Biochemist: The target is small ribosomal subunit protein bS20 from Rickettsia bellii.

Target sequence: MANHSSAKKAARQTVKKTLVNKRRASAIKTFVKKVLHEINQGNKEEANSALVIAQSKIMQGVKKNIIKLNTASRKISKLSKKIKTMN

Starting minibinder sequence: SEEEEVEEEMDKVAKKALAKAGYELLKGPFWLLEDDNTYEINTLVVLDKNGKVKEFDADNATATFDKKTKTLTLTLKDGDETKILTATLNQ

In silico complex, binder last:
């Protein structure tokens, strides 16, 4: 009853604050795509460099509640593993 | 950029697919490319028909988007039920 209305209002307020977080989310997406691109090109050193940046952006997203910590850790681990198995 | 345009299309289609299932989109989706046309959904918050807030993430949601047909398929694990929601962008 009243709890549903309060949750709906809180979620809308969160959406209004996401303009800055939209820029943070775009940075995460950009650098994850860059890591995947460098892996696809066989560029291990460049993929590692991109991963450092992607990890920083992902962890900033965790701090701002854009992405959950466990999800972020799994994504970083998956990307790191893909790079380690290159060649 | 082209990738930002694709994700904006995905946002529009996702809202449509969710609405068909009786969900009101409250937050997200946050798309993160996984493989080919497969995306992780890393934050998705909806209001269901019963007024309950449901939250999905990469542990219980995934998506595919066909850029040619502009068709999005959402797979949502809501408790024991798996919902597969599909919509196509109309312009």
């Amino acid at each position: 009853m009243a709890n549903h209305s309060s949750a709906k209002k809180a979620a809308r307020q969160t959406v209004k604050k996401t303009l800055v977080n939209k820029r943070r989310a775009s940075a995460i997406k950009t650098f994850v795509k860059k890591v995947l691109h460098e892996i696809n090109q066989g560029n291990k050193e460049e993929a590692n460099s991109a991963l450092v940046i992607a990890q920083s952006k992902i962890m900033q997203g965790v701090k701002k509640n854009i992405i959950k910590l466990n999800t972020a850790s799994r994504k970083i681990s998956k990307l790191s593993k893909k790079i380690k198995t290159m060649n | 950029s082209e990738e930002e345009e694709v994700e904006e299309e995905m946002d529009k289609v996702a809202k449509k697919a969710l609405a068909k299932a009786g969900y009101e989109l409250l937050k997200g989706p946050f798309w993160l490319l996984e493989d080919d046309n497969t995306y992780e959904i890393n934050t998705l918050v909806v209001l269901d028909k019963n007024g309950k807030v449901k939250e999905f993430d990469a542990d219980n949601a995934t998506a595919t988007f066909d850029k040619k047909t502009k068709t999005l398929t959402l797979t949502l694990k809501d408790g024991d039920e798996t919902k597969i929601l599909t919509a196509t962008l109309n312009q």

All structures and outcomes here are computed predictions, not measurements.

The first step is Leu32Asp. The binder's Leu32, on strand 2, rests against the target's Lys29 and Lys75. Does the mutation favour binding or disfavour it?

Structural biologist: It is predicted to disfavour it, so the starting sequence remains our working design. No reliable bound arrangement emerges. Aspartate might seem a natural partner for lysines, but their long hydrocarbon stems probably need leucine's nonpolar surface here.

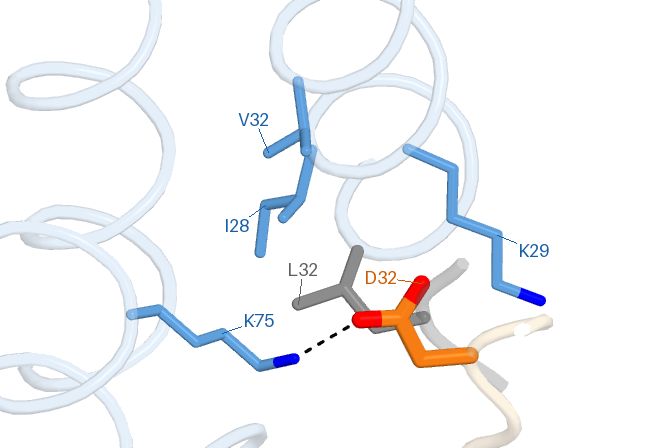
Leu32Asp beside target Ile28, Lys29, Val32 and Lys75, with the old side chain gray, the new one orange and target residues blue. Only one of the repeated predictions is pictured each time, with dashes for its possible hydrogen bonds; a bond that most other predictions lack is treated as absent in the text.

Biochemist: Val53, on strand 4, only grazes target Ala7. Does Val53Met show enhanced affinity over the working design?

Structural biologist: No, predicted affinity is comparable, and valine stays. Methionine finds no lasting contact with the target, suggesting that this position is peripheral.

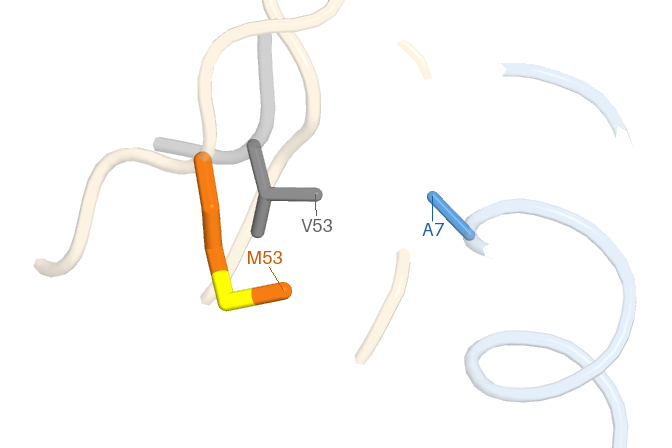
Val53Met near target Ala7.

Biochemist: Phe30, on strand 2, nestles among target Ala25, Ile28, Lys29 and Ile66. Is Phe30Gly worse at binding than the working design?

Structural biologist: Yes, it is predicted to be worse and is dropped. The variant cannot be placed on the target with confidence. Removing the ring probably leaves a largely hydrophobic patch uncovered, and glycine may also loosen the strand.

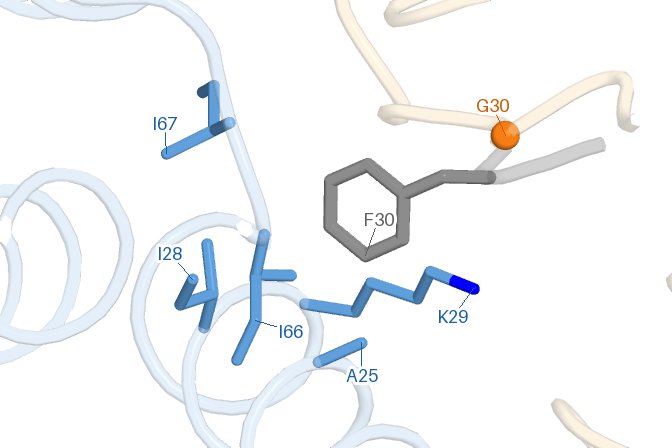
Phe30Gly with target Ala25, Ile28, Lys29, Ile66 and Ile67.

Biochemist: Glu55, on strand 4, makes marginal contact with target Lys68. Is reversing its charge with Glu55Lys harmful or helpful?

Structural biologist: Neither, apparently: computed binding is about the same, so glutamate remains. The new lysine has no consistent target partner, and there was probably little interaction to lose in this design.

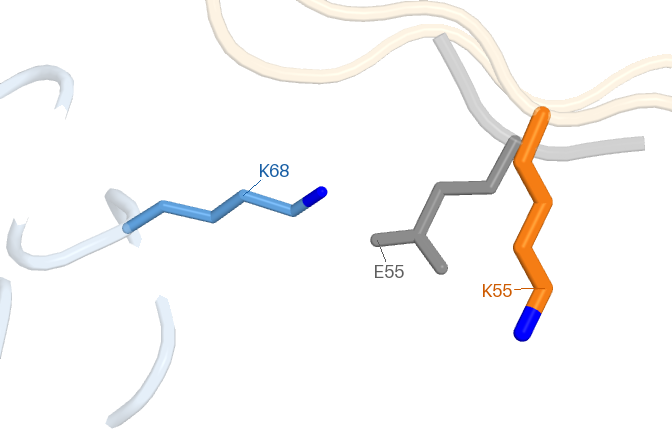
Glu55Lys near target Lys68.

Biochemist: Gly51, also on strand 4, brushes target His4. How does Gly51Thr look for binding?

Structural biologist: Unremarkable, with predicted binding essentially unchanged, and it is not adopted. Threonine forms no persistent target contact, so the added side chain seems tolerated without contributing.

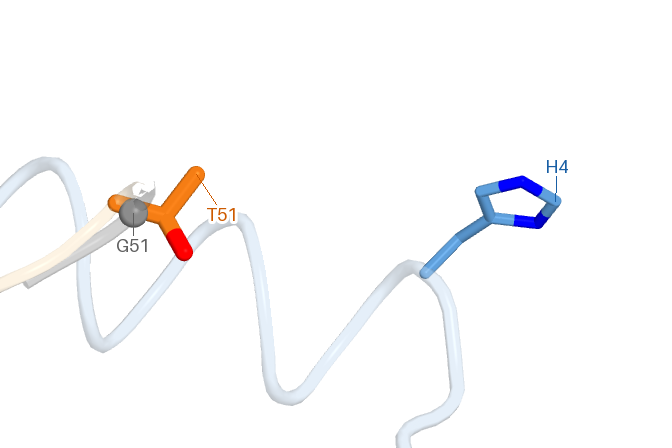
Gly51Thr near target His4.

Biochemist: Trp31, on strand 2, only skims target Lys29. Could Trp31Met boost binding?

Structural biologist: Yes, a boost is predicted, and Trp31Met enters the working design. Methionine also just skims Lys29. Elsewhere, binder Lys27 gains a hydrogen bond to the backbone of target Asn65, while binder Glu3 stops packing against target Lys33. A smaller, more flexible side chain may let the binder settle differently, though its own contacts do not explain the gain.

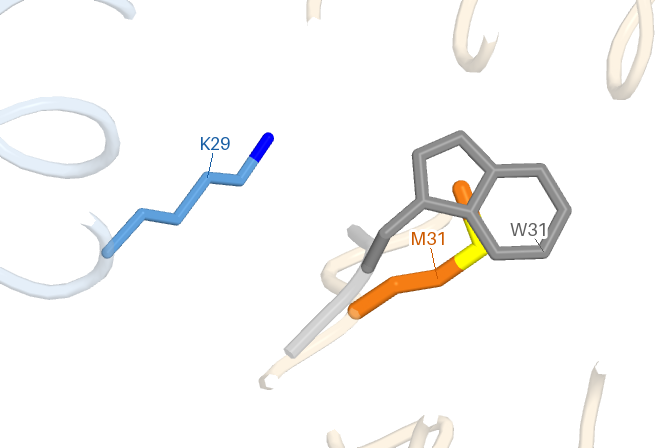
Trp31Met beside target Lys29.

Biochemist: Ala58 sits in a loop, in slight contact with target Thr71. Does Ala58Thr favour binding or disfavour it?

Structural biologist: It disfavours it in the predictions, so alanine stays. Threonine does lie against Thr71 and hydrogen-bond to target Arg74, which leaves the decline unexplained. Perhaps its branched side chain strains the loop. Added contacts alone do not guarantee a better design.

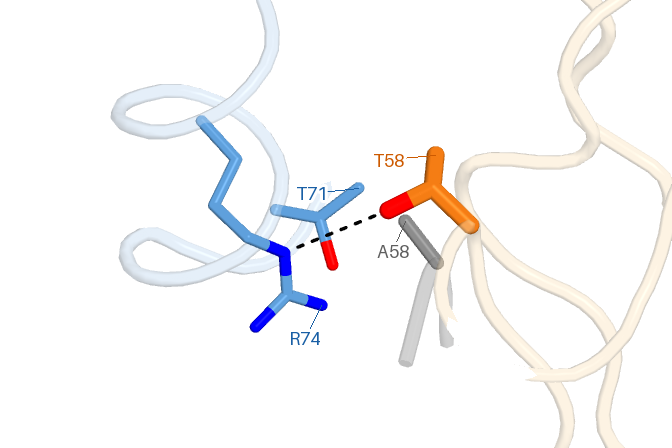
Ala58Thr with target Thr71 and Arg74.

Biochemist: Gly28, another loop residue, has no regular contact with the target. Does Gly28Phe show enhanced affinity over the working design?

Structural biologist: No, modelled affinity is diminished, and glycine is retained. Phenylalanine finds no stable partner on the target either. The cost may lie within the binder, since glycine permits backbone turns that are difficult for other residues.

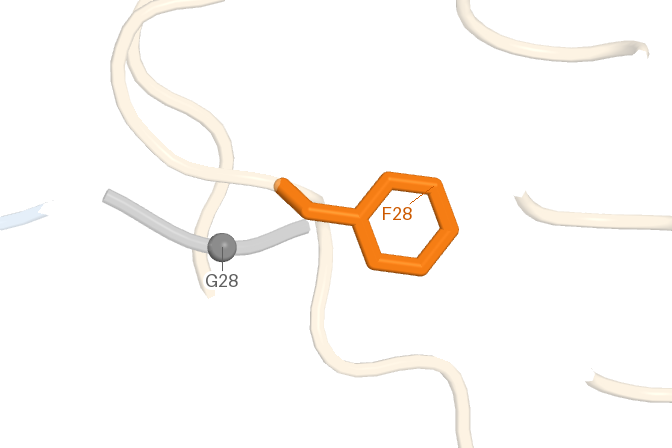
Gly28Phe, with no target residue close enough to be drawn.

Biochemist: Glu40, on strand 3, forms salt bridges with target Lys75 and Lys78. Is Glu40Tyr worse at binding than the working design?

Structural biologist: Yes, far worse by prediction, and it is set aside. No dependable complex emerges. Tyrosine removes the negative charge facing those lysines and puts a bulky ring in its place; either change could be responsible.

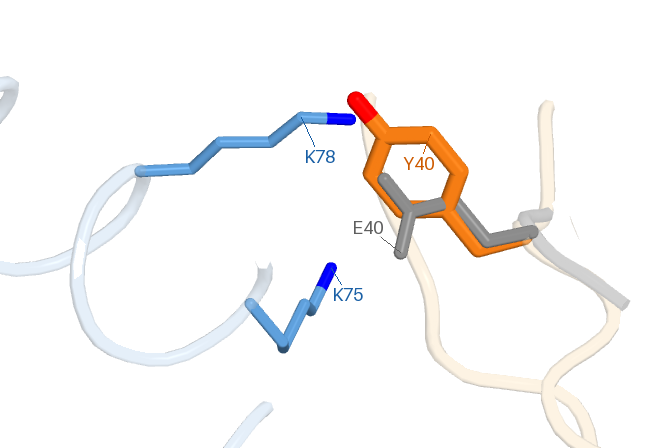
Glu40Tyr laid onto the earlier design's pose, with target Lys75 and Lys78.

Biochemist: Glu40Asp shortens that same partner of target Lys75 and Lys78. Is it harmful or helpful?

Structural biologist: Helpful, apparently: predicted binding improves, and Glu40Asp joins Trp31Met in the working design. Aspartate keeps both salt bridges, although binder Leu26 loses its packing against target Ala11. Taken with the tyrosine result, this suggests that the site wants a compact negative charge. The shorter side chain may give up less freedom of movement on binding.

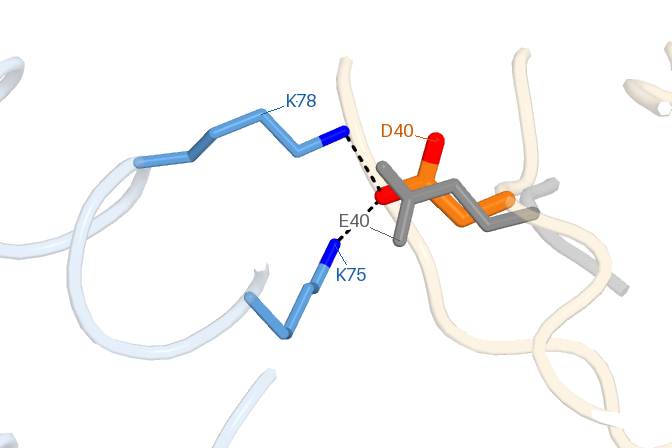
Glu40Asp with target Lys75 and Lys78.

Biochemist: Loop residue Asp57 pairs with target Lys68 in the starting design, but now only grazes target Thr71. How does Asp57Ala look for binding?

Structural biologist: Poor; computed binding deteriorates, so aspartate stays. Alanine still grazes Thr71, while binder Leu33 loses its packing against target Lys33. Aspartate's charge may help near this basic surface even without a steady salt bridge, or its side chain may support the loop's shape.

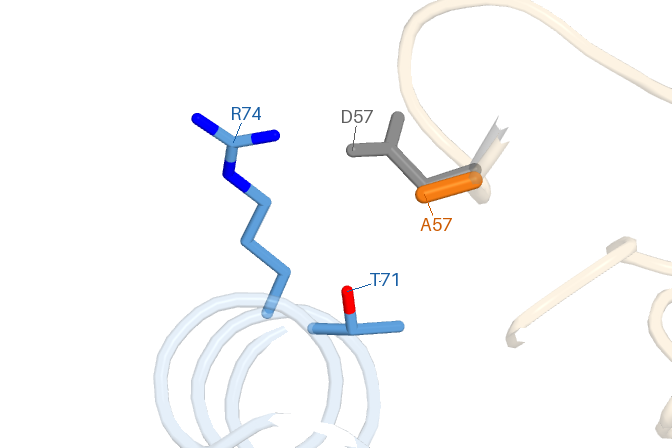
Asp57Ala near target Thr71 and Arg74.

Biochemist: Glu34, on strand 2, makes salt bridges with target Lys75, Lys78 and Lys82, plus a backbone hydrogen bond to Lys82. Could Glu34Tyr strengthen the binder's hold?

Structural biologist: No, it is expected to weaken binding greatly, and glutamate is kept. The variant has no convincing placement on the target. As at binder position 40, exchanging an acid for a neutral ring probably deprives the lysine cluster of an important countercharge.

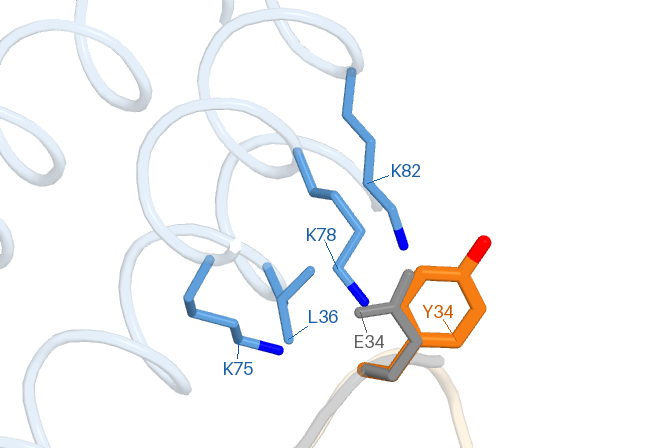
Glu34Tyr laid onto the earlier design's pose, with target Leu36, Lys75, Lys78 and Lys82.

Biochemist: Its strand neighbour Leu33 leans on target Lys33 and Leu36 and makes a backbone hydrogen bond to target Lys75. Is Leu33Asp worse at binding than the working design?

Structural biologist: Yes, predicted binding is much worse, so leucine stays. How the variant would sit is uncertain. Aspartate probably cannot replace the nonpolar packing, and as a poor strand former it may also disturb the backbone hydrogen bond. Negative charge seems useful only in particular places.

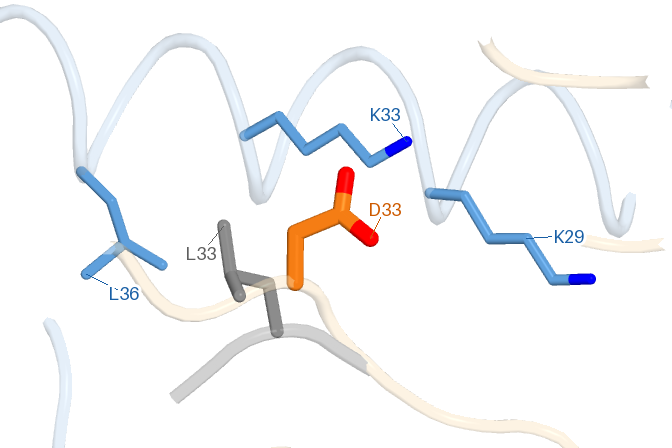
Leu33Asp laid onto the earlier design's pose, with target Lys29, Lys33 and Leu36.

Biochemist: Binder Phe30 now contacts target Ile67 as well as Ala25, Ile28, Lys29 and Ile66. Does Phe30Met favour binding or disfavour it?

Structural biologist: It disfavours it, as modelled, and is not kept. Methionine still reaches Ala25, Ile28 and Lys29 on the target's helix, but loses Ile66 and Ile67 in its loop. Hydrophobicity alone seems insufficient: the broad ring probably matters because it spans both surfaces.

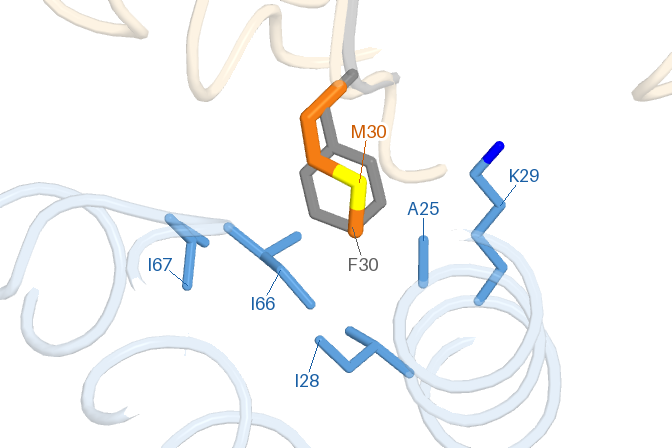
Phe30Met with target Ala25, Ile28, Lys29, Ile66 and Ile67.

Biochemist: Glu7, on helix 1, lies against target Lys29 and forms salt bridges with it and target Lys33. Does Glu7Asp show enhanced affinity over the working design?

Structural biologist: Yes, predicted affinity is enhanced, and Glu7Asp is carried forward. Aspartate keeps the packing against Lys29 and the bridge to Lys33. Binder Asp11 takes over the bridge to Lys29, and binder Leu32 gains contact with target Val32. The shorter acid may allow a snugger fit, with neighbouring acids sharing the lysines.

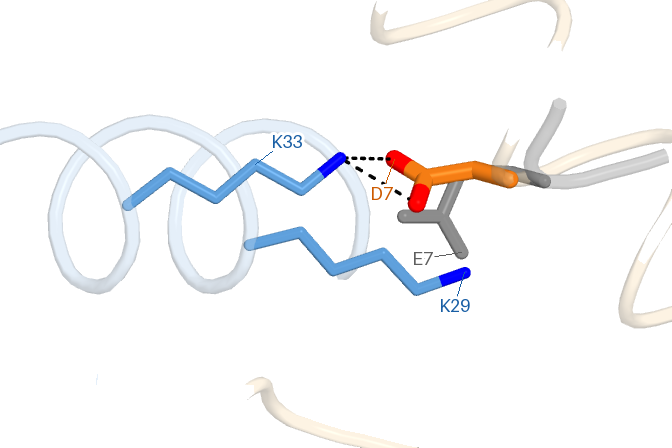
Glu7Asp with target Lys29 and Lys33.

Biochemist: Glu3, on the same helix, has a backbone hydrogen bond to target Lys33. Is Glu3Leu harmful or helpful?

Structural biologist: Harmful, according to the prediction, so glutamate remains. Leucine holds no lasting target contact, although binder Asp7 gains packing against Lys33. Losing the hydrogen bond and a negative charge near this basic target may outweigh that gain.

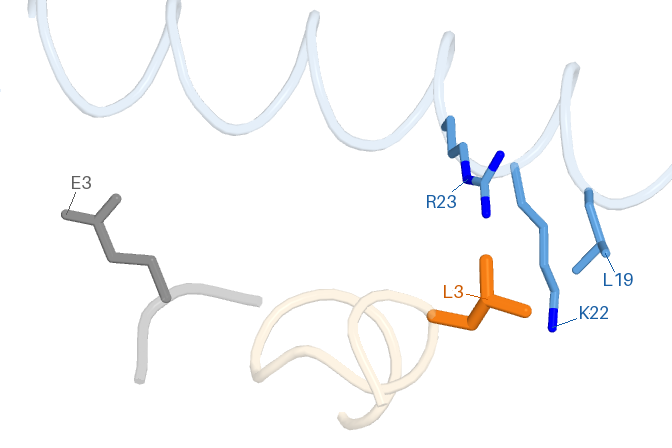
Glu3Leu, with the old binder laid onto the new pose and target Leu19, Lys22 and Arg23 drawn.

Biochemist: Phe30Val replaces the ring linking target Ala25, Ile28 and Lys29 with Ile66 and Ile67. How does it look for binding?

Structural biologist: Poor; modelled binding declines, and phenylalanine stays. Valine reaches only Ile67. Binder Asp57 gains a salt bridge with target Lys68 and packing against target Thr71, but binder Leu32 and Asn42 lose their packing against target Val32 and Thr71, respectively. Like glycine and methionine, valine seems unable to cover the whole patch.

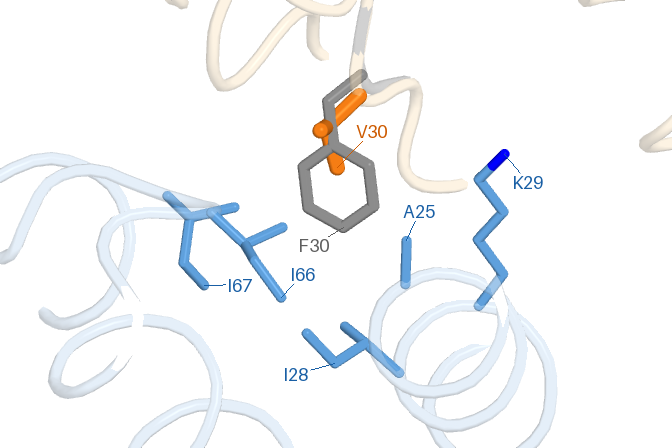
Phe30Val with target Ala25, Ile28, Lys29, Ile66 and Ile67.

Biochemist: Back in the binder's loop, Asp57 lightly touches target Thr71. Could Asp57Gln boost binding?

Structural biologist: No, a large reduction is predicted, so aspartate is retained. Glutamine only brushes target Lys68 and Thr71. Binder Glu3 gains a salt bridge with target Lys33, while binder Leu32 loses contact with target Val32. Both alanine and glutamine remove the charge, which may be their shared problem, but the contacts do not clearly explain the size of this drop.

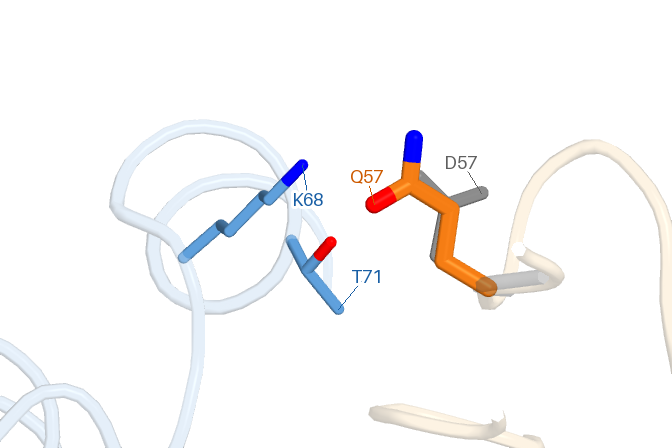
Asp57Gln near target Lys68 and Thr71.

Biochemist: Which design comes out best overall?

Structural biologist: Glu7Asp/Trp31Met/Glu40Asp, which is predicted to bind far better than the starting design, with a confidently modelled interface.

Final sequence: SEEEEVDEEMDKVAKKALAKAGYELLKGPFMLLEDDNTYDINTLVVLDKNGKVKEFDADNATATFDKKTKTLTLTLKDGDETKILTATLNQ

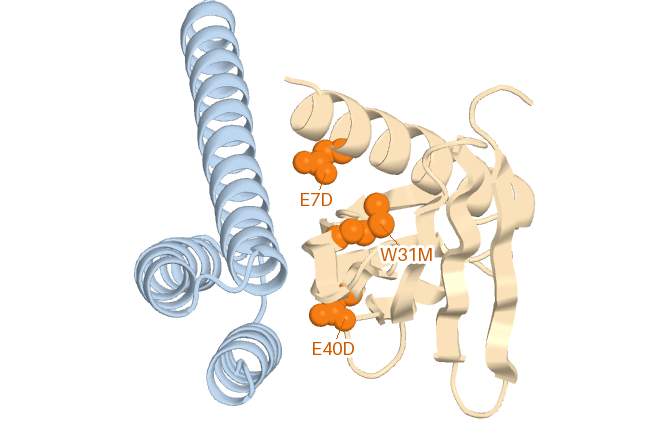
The whole final complex, with the target pale blue, the binder pale orange and the side chains changed by Glu7Asp/Trp31Met/Glu40Asp as orange spheres.

Biochemist: So what does this target want from a binder?

Structural biologist: The predictions favour a nonpolar strand surrounded by well-placed acids. On the binder's strand 2, the ring of Phe30 spans the target's helix and loop, while Leu32 and Leu33 cover the stretch from target Ile28 to Leu36. Methionine is preferred to tryptophan at binder position 31.

Around that core, binder Glu34 and Asp40 face the target's cluster of Lys75, Lys78 and Lys82, and binder Glu3, Asp7 and Asp11 meet target Lys29 and Lys33. The shorter acid is favoured at positions 7 and 40, and Asp57 is worth keeping despite its sparse contacts. Binder Lys27, Asn42 and Thr43 engage the target's loop from Asn65 to Ile67, and binder Asp59 pairs with target Arg74, though no step tests them. Binder Glu55 ends up paired with target Lys68, but tolerates lysine in the starting design.

The predictions argue against replacing the ring at binder position 30 with smaller side chains, putting aspartate at 32 or 33, or trading the acids at 3, 34, 40 and 57 for neutral residues. They also favour keeping the loop residues Gly28 and Ala58 small.